# Designing a minibinder against TonB

The target is protein TonB from Alteromonadales, possibly a single domain of it.

Target sequence: MQDKLSLFKANAFKSPSRCDSEFTKAQNARYKISAPFQVQYPISALRDKKEGFVNMEFDLSQDGIPININIIESYPERMFNRESERNLSRARYELKSAGISTNNTCLSVQLNYFLQDKT

Starting binder sequence: SRRLFRELRRVRREIARANSAEDLIRAFREFDRIARELMREDPEALQDLSSWELPNIVYNRILLRFAEHGQFDLYRELQRQAGGFPGPDDDDDQ

All structures and binding outcomes here come from computation, and none from experiment.

## Round 1: S51→N/W52→L/P88→L

Computed binding stays about level, and the starting design is kept. The binder's S51 loses its hydrogen bonds to the target backbone at N112 and F114. The pose shifts: position 52 leaves the target's L5, F114 and K118 for P36, and position 88 leaves I43. The binder's P86 also finds P36, so the new contacts may offset the old.

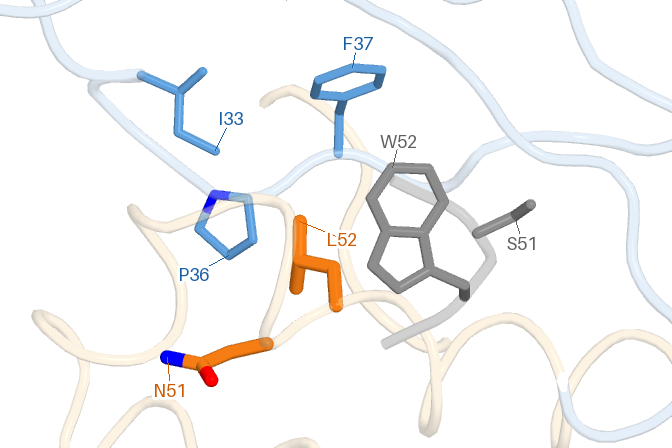
W52→L and S51→N near the target's I33, P36 and F37, with the old binder laid onto the new pose, old side chains gray, new ones orange and target residues blue. Dashes in these pictures mark polar contacts in a single prediction; only those that persist from model to model count as bonds in the text.

## Round 2: L49→I/L64→A/F72→M

These substitutions are predicted to impair binding, and no reliable pose emerges. All alter hydrophobic contacts: the binder's L49 lies against the target's I33, F37, V109 and L111, its L64 against L46 and K49, and its F72 against I43. Alanine gives up most of leucine's reach, but the blame cannot be assigned to one position.

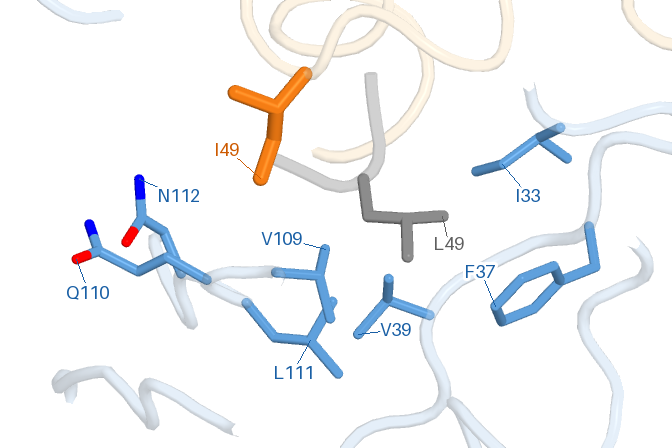
L49→I, laid onto the earlier pose, near the target's I33, F37, V109 and L111.

## Round 3: I57→R/N60→A/Q79→N

Computed binding goes down, with no dependable placement of the binder. In the starting design, I57 rests against the target's F114, Q116 and D117, while N60 touches Y41 and hydrogen-bonds to the F114 backbone. A long, charged arginine may fit poorly in place of isoleucine, though the three substitutions cannot be separated here.

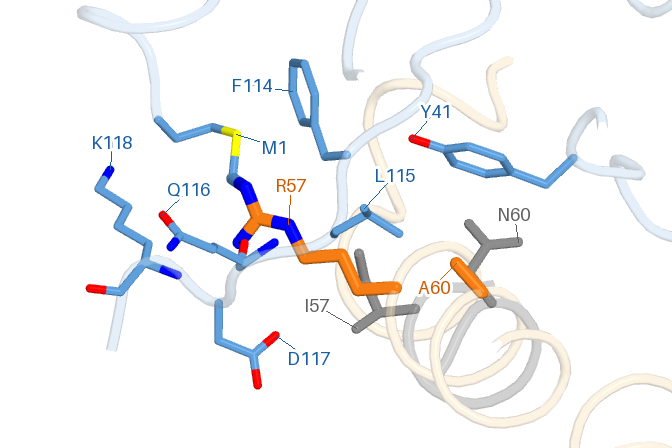
I57→R and N60→A with the target's Y41, F114, Q116 and D117.

## Round 4: L49→I/E68→D

This pair is predicted to impair binding and leaves the pose uncertain. Both substitutions look conservative, but isoleucine branches closer to the backbone than leucine, and aspartate may be too short for the salt bridge that E68 makes with the target's K49. L49→I is shared with round 2, which makes it a suspect, although it is never tested alone.

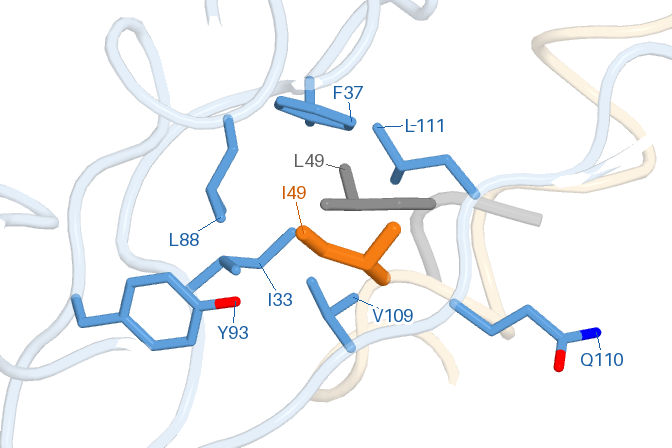
L49→I among the target's I33, F37, V109 and L111.

## Round 5: L49→P/L54→R/Q79→N

Computed binding goes up, and this becomes the best design so far. Of leucine's hydrophobic partners on the target, proline keeps only F37. R54 and N79 make no lasting contact, and the binder's Y59 loses its hydrogen bond to the target's Q40. The contacts do not explain the gain. Proline might help set the beginning of helix 3, where it sits, but that is conjecture.

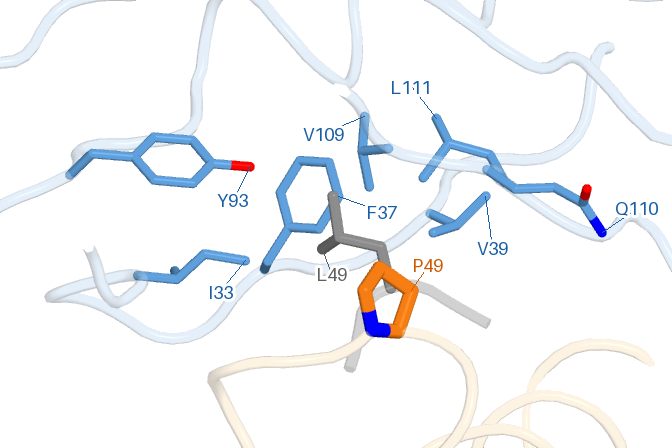
L49→P beside the target's I33, F37, V109 and L111.

## Round 6: N60→V/D90→Y/D91→Y

A large drop in computed binding follows, and the complex cannot be modelled with confidence. Valine puts a branched side chain, poorly suited to helices, where N60 meets the target's Y41 and F114. The tyrosines replace charges in the binder's tail that hardly engage the target. Either region could be responsible.

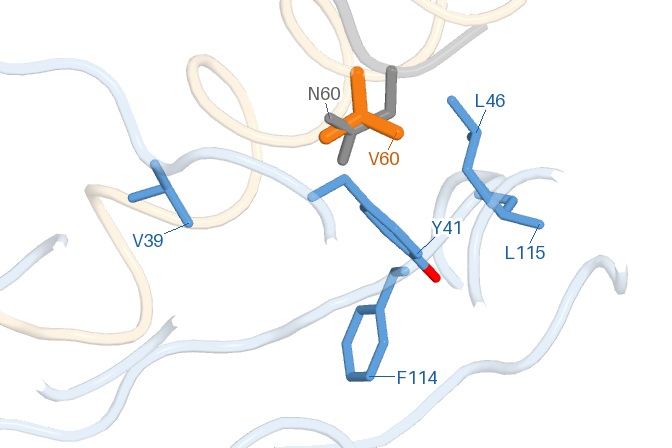
N60→V near the target's V39, Y41 and F114.

## Round 7: R76→E/D89→V/D93→Q

The variant is predicted to impair binding. Valine cannot keep the salt bridge between the binder's D89 and the target's R86, and the pose shifts, with none of the new residues in steady contact. R76 only grazed the target and D93 had no regular partner, so the lost bridge is the most visible candidate.

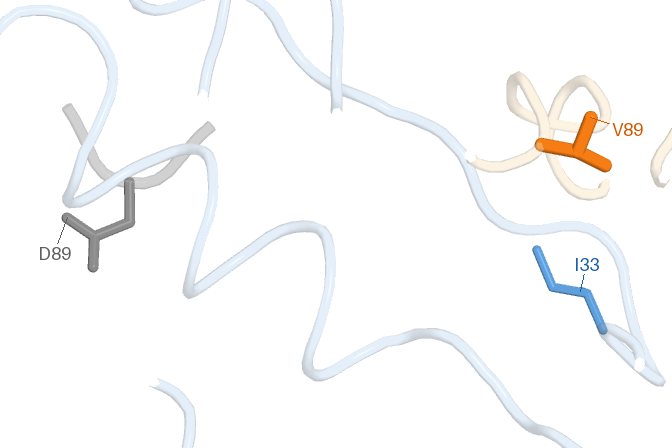
D89→V, with the old binder laid onto the new pose and the target's I33 drawn.

## Round 8: R76→K/D91→E

Computed binding is essentially unchanged, and the round 5 design stays. Both substitutions preserve charge at positions with little or no target contact. The binder's F85 slips off the target's Q38 at no evident cost.

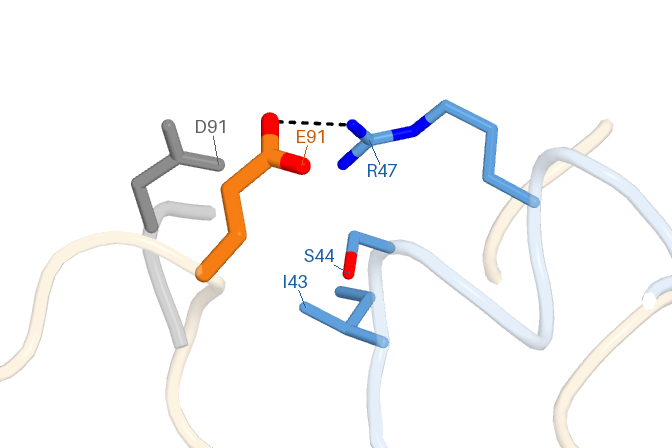
D91→E with the target's I43, S44 and R47.

## Round 9: N60→E/R61→W/L63→V

Together these are predicted to impair binding severely, and no trustworthy pose remains. They fall in the stretch of helix 3 where N60 meets the target's Y41, R61 meets L115 and L63 meets L46. Adding a charge and a bulky ring while shortening the leucine plausibly spoils the fit to this largely nonpolar surface.

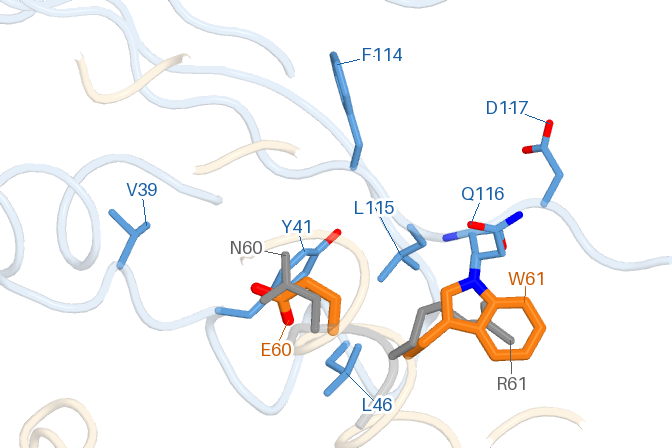
N60→E and R61→W facing the target's Y41, F114 and L115.

## Round 10: Q47→M/L63→Y

Computed binding falls sharply. In the binder's loop, position 47 trades the target's K32 for I33. The tyrosine keeps the target's L46 and also reaches Y41, but the salt bridge from the binder's E68 to the target's K49 disappears. The larger ring may be nudging helix 3 out of place, although the methionine could also contribute.

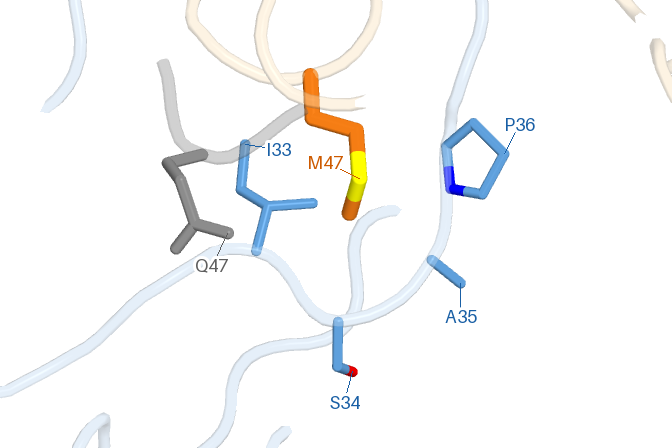
Q47→M near the target's I33, S34, A35 and P36, with the old binder laid onto the new pose.

## Round 11: E68→Y/F85→W

This pair is predicted to impair binding. Tyrosine gives up the salt bridge with the target's K49 and finds no replacement, while tryptophan leans on the target's Q38 just as phenylalanine did. A charge pair is thus lost with no new partner to show for the added bulk, which may account for the result.

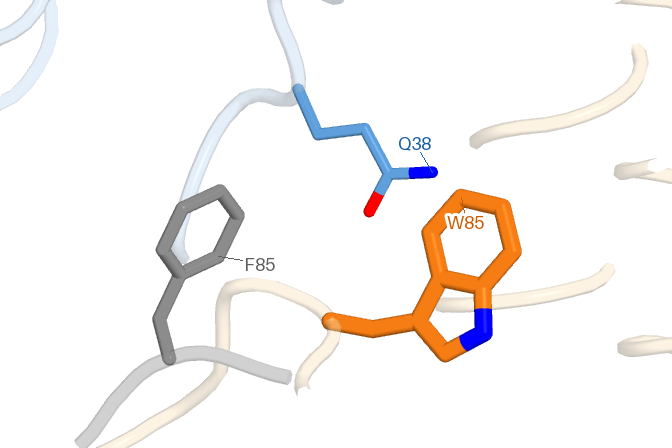
F85→W beside the target's Q38, with the old binder laid onto the new pose.

## Round 12: P49→K/N56→D/D89→E

Computed binding goes down. The binder's new lysine leaves the target's F37 and only brushes N112, as might be expected of a charge at a hydrophobic patch. D56 has no steady partner, and E89 fails to keep the bridge to the target's R86 despite retaining its charge. The pose shifts, and the binder's E53 comes away from F114.

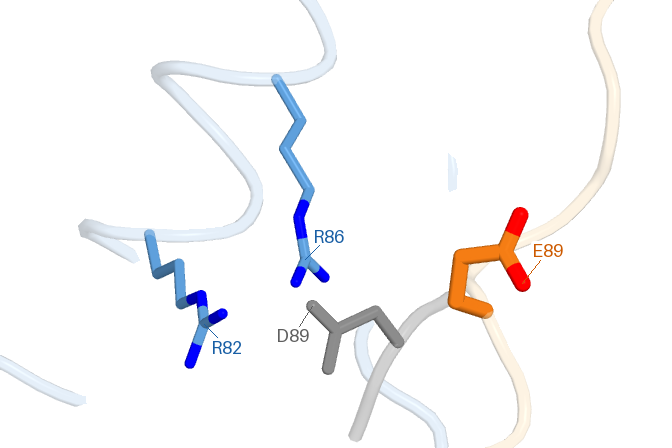
D89→E with the target's R82 and R86.

## Round 13: P49→F/Y59→T/L63→I

These substitutions are predicted to impair binding, even though contacts increase. Phenylalanine reaches the target's F37, V39, L88, A91, V109 and L111. Meanwhile threonine nearly loses the contact that Y59 had with Q38, and isoleucine stays on L46. Two newly branched residues may strain helix 3, so the value of filling the hydrophobic patch remains unsettled.

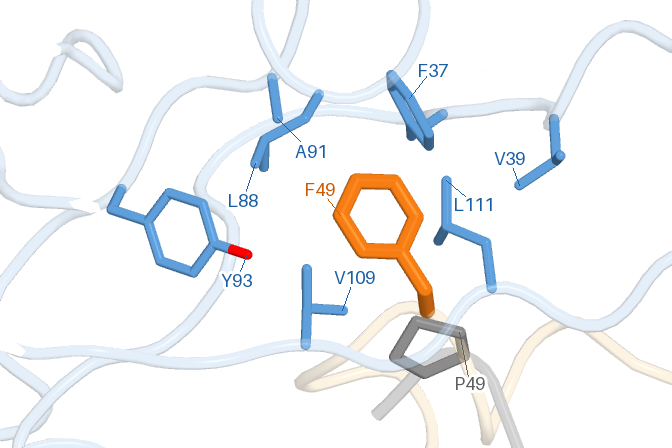
P49→F among the target's F37, V39, L88, A91, V109 and L111.

## Round 14: N60→A/G83→V

Computed binding goes up, making this the best design so far. Alanine keeps the contact with the target's Y41 but loses the hydrogen bond to the F114 backbone, and V83 just grazes Q38. Elsewhere, the binder's M39 settles against the target's S34 and A35, and Q47 gains a backbone-to-backbone hydrogen bond with I33. R61 eases off the target's L115, and L64 and E68 leave its K49.

A small, helix-friendly residue at 60 may let the binder reseat, though V83 could share the credit. N60→A was also present in round 3, so that decline probably involved its companions or the earlier background.

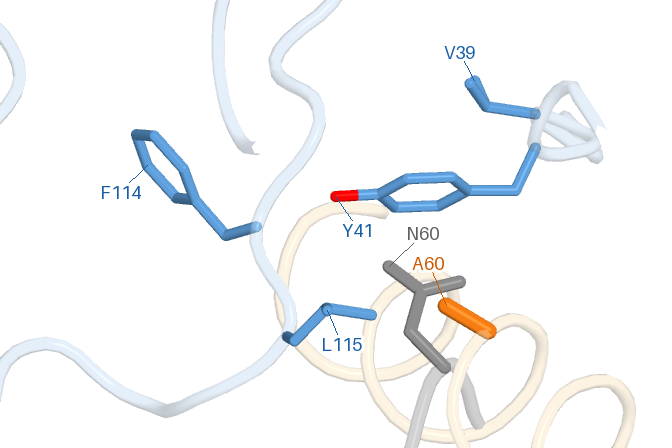
N60→A next to the target's V39, Y41, F114 and L115.

## Round 15: R61→E/L64→I

The pair is predicted to impair binding greatly, leaving no credible pose. R61 had donated a hydrogen bond to the target's L115 backbone, which glutamate cannot do, and the reversed charge may be unwelcome near the target's D117. Isoleucine also reshapes the contact between position 64 and the target's L46.

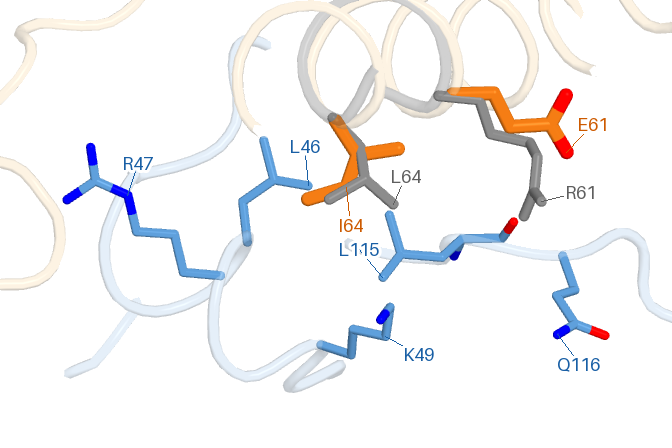
L64→I and R61→E, laid onto the earlier pose, near the target's L46, K49 and L115.

## Round 16: R12→E/E53→D/I57→M

Computed binding holds roughly steady, so the round 14 design is retained. Methionine covers the same target stretch as isoleucine, F114 through D117, and aspartate keeps the hydrogen bond to N112. E12 turns a salt bridge with the target's D117 into a meeting of like charges. That bridge may matter little, or its loss may be offset by a new hydrogen bond from the binder's P86 backbone to Q40.

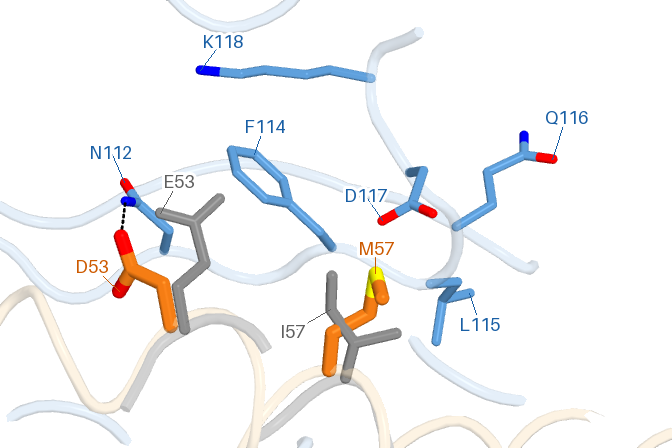
I57→M and E53→D along the target's N112 and F114 through D117.

## Round 17: R12→K/A60→S/L63→V

Computed binding goes down steeply. Lysine hardly reaches the target's D117, serine stays against Y41, and valine keeps L46 but loses I43. Farther off, the binder's Q47 and W52 lose their links to I33, and P49 leaves V109. Since charge reversal at 12 was tolerated in round 16, the polar serine and shorter valine in helix 3 are likelier causes.

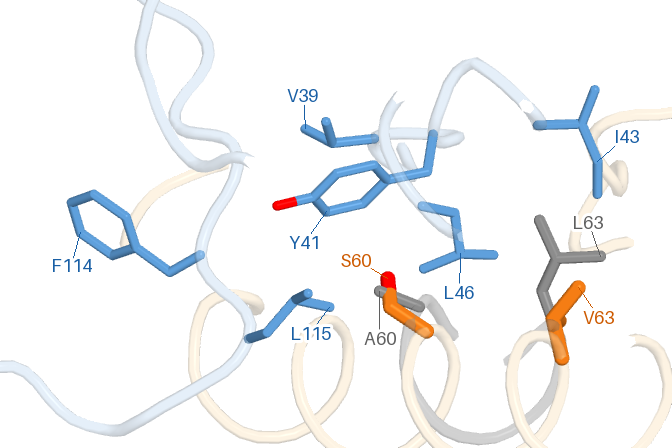
A60→S and L63→V near the target's Y41, I43 and L46.

## Round 18: Q47→K/L64→M/F72→K

A major impairment of binding is predicted, with no well-defined pose. Lysine at 47 brings a positive charge beside the target's K32, while lysine at 72 replaces a ring that rested on the hydrophobic I43. Methionine also alters the fit against L46. Any of these could contribute.

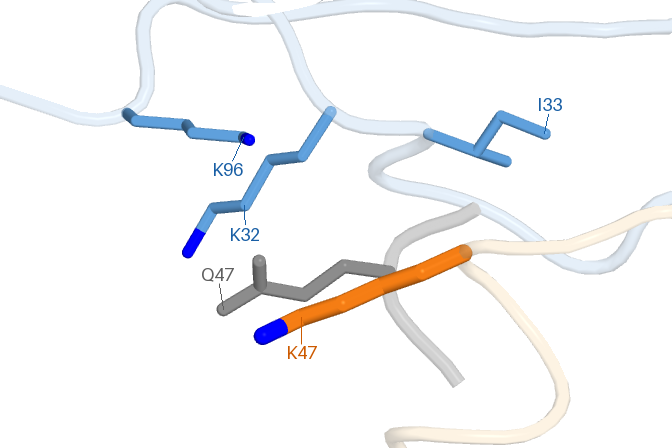
Q47→K with the target's K32, I33 and K96.

## Round 19: D48→T/D91→L/Q94→K

Computed binding rises substantially, and the substitutions are kept. The new residues themselves do little at the interface: T48 skims the target's I33, L91 gives up hydrogen bonds to S44 and brushes I43 and R47, and K94 has no steady partner. Helix 3, however, regains the contacts of R61 with the target's L115 and of L64 and E68 with its K49. W52, Y59 and L63 lose I33, Q38 and I43, respectively. Releasing the tail from S44 may let the helix seat better, but no substitution is isolated.

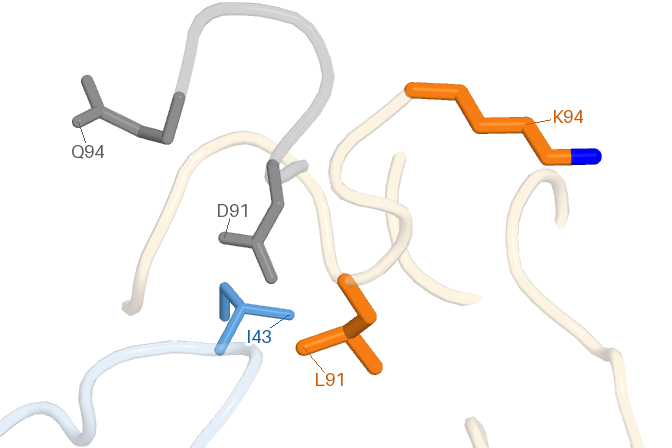
D91→L near the target's I43, with the old binder laid onto the new pose.

## The final design

The round 19 design is the best overall, with a confidently modelled interface and predicted binding far above the start. It carries D48→T/L49→P/L54→R/N60→A/Q79→N/G83→V/D91→L/Q94→K.

Final binder sequence: SRRLFRELRRVRREIARANSAEDLIRAFREFDRIARELMREDPEALQTPSSWERPNIVYARILLRFAEHGQFDLYRELNRQAVGFPGPDDLDDK

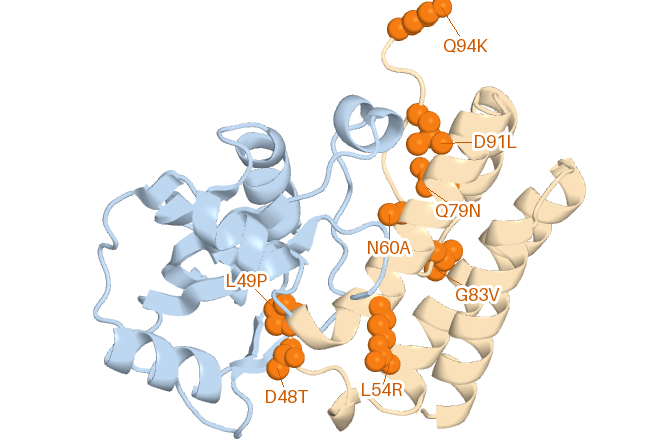
The final complex, with the target pale blue, the binder pale orange and side chains that differ from the start as orange spheres.

## What this target wants from a binder

The predictions favor an interface built around the binder's helix 3. At its beginning, P49 and W52 cover the target's hydrophobic I33, P36, F37 and V109. Polar side chains follow, with E53 hydrogen-bonding to the target's N112 and N56 to the backbone of F37 and V39. Position 57 suits a nonpolar residue, isoleucine or methionine, along F114 through D117, and the small A60 fits against Y41. R61 meets L115, L64 lies on the target's L46 and K49, and E68 pairs with that lysine, although round 14 advances without this bridge.

Around the helix, the binder's M39 and Q47 hold the target's K32 through P36, while F85, P86 and P88 follow it from P36 to I43. R12 pairs with the target's D117 but appears replaceable, and D93 pairs with R47.

The predictions argue for keeping Q47, R61, L63, L64 and E68, since every variant that replaces one fares worse. They also discourage isoleucine or lysine at 49, arginine at 57, and valine, glutamate or serine at 60. These cautions all come from combined substitutions. Finally, more contact at a substituted site does not guarantee better computed binding: the gains here come with substitutions that touch the target lightly, so a change is best judged by how the whole binder settles.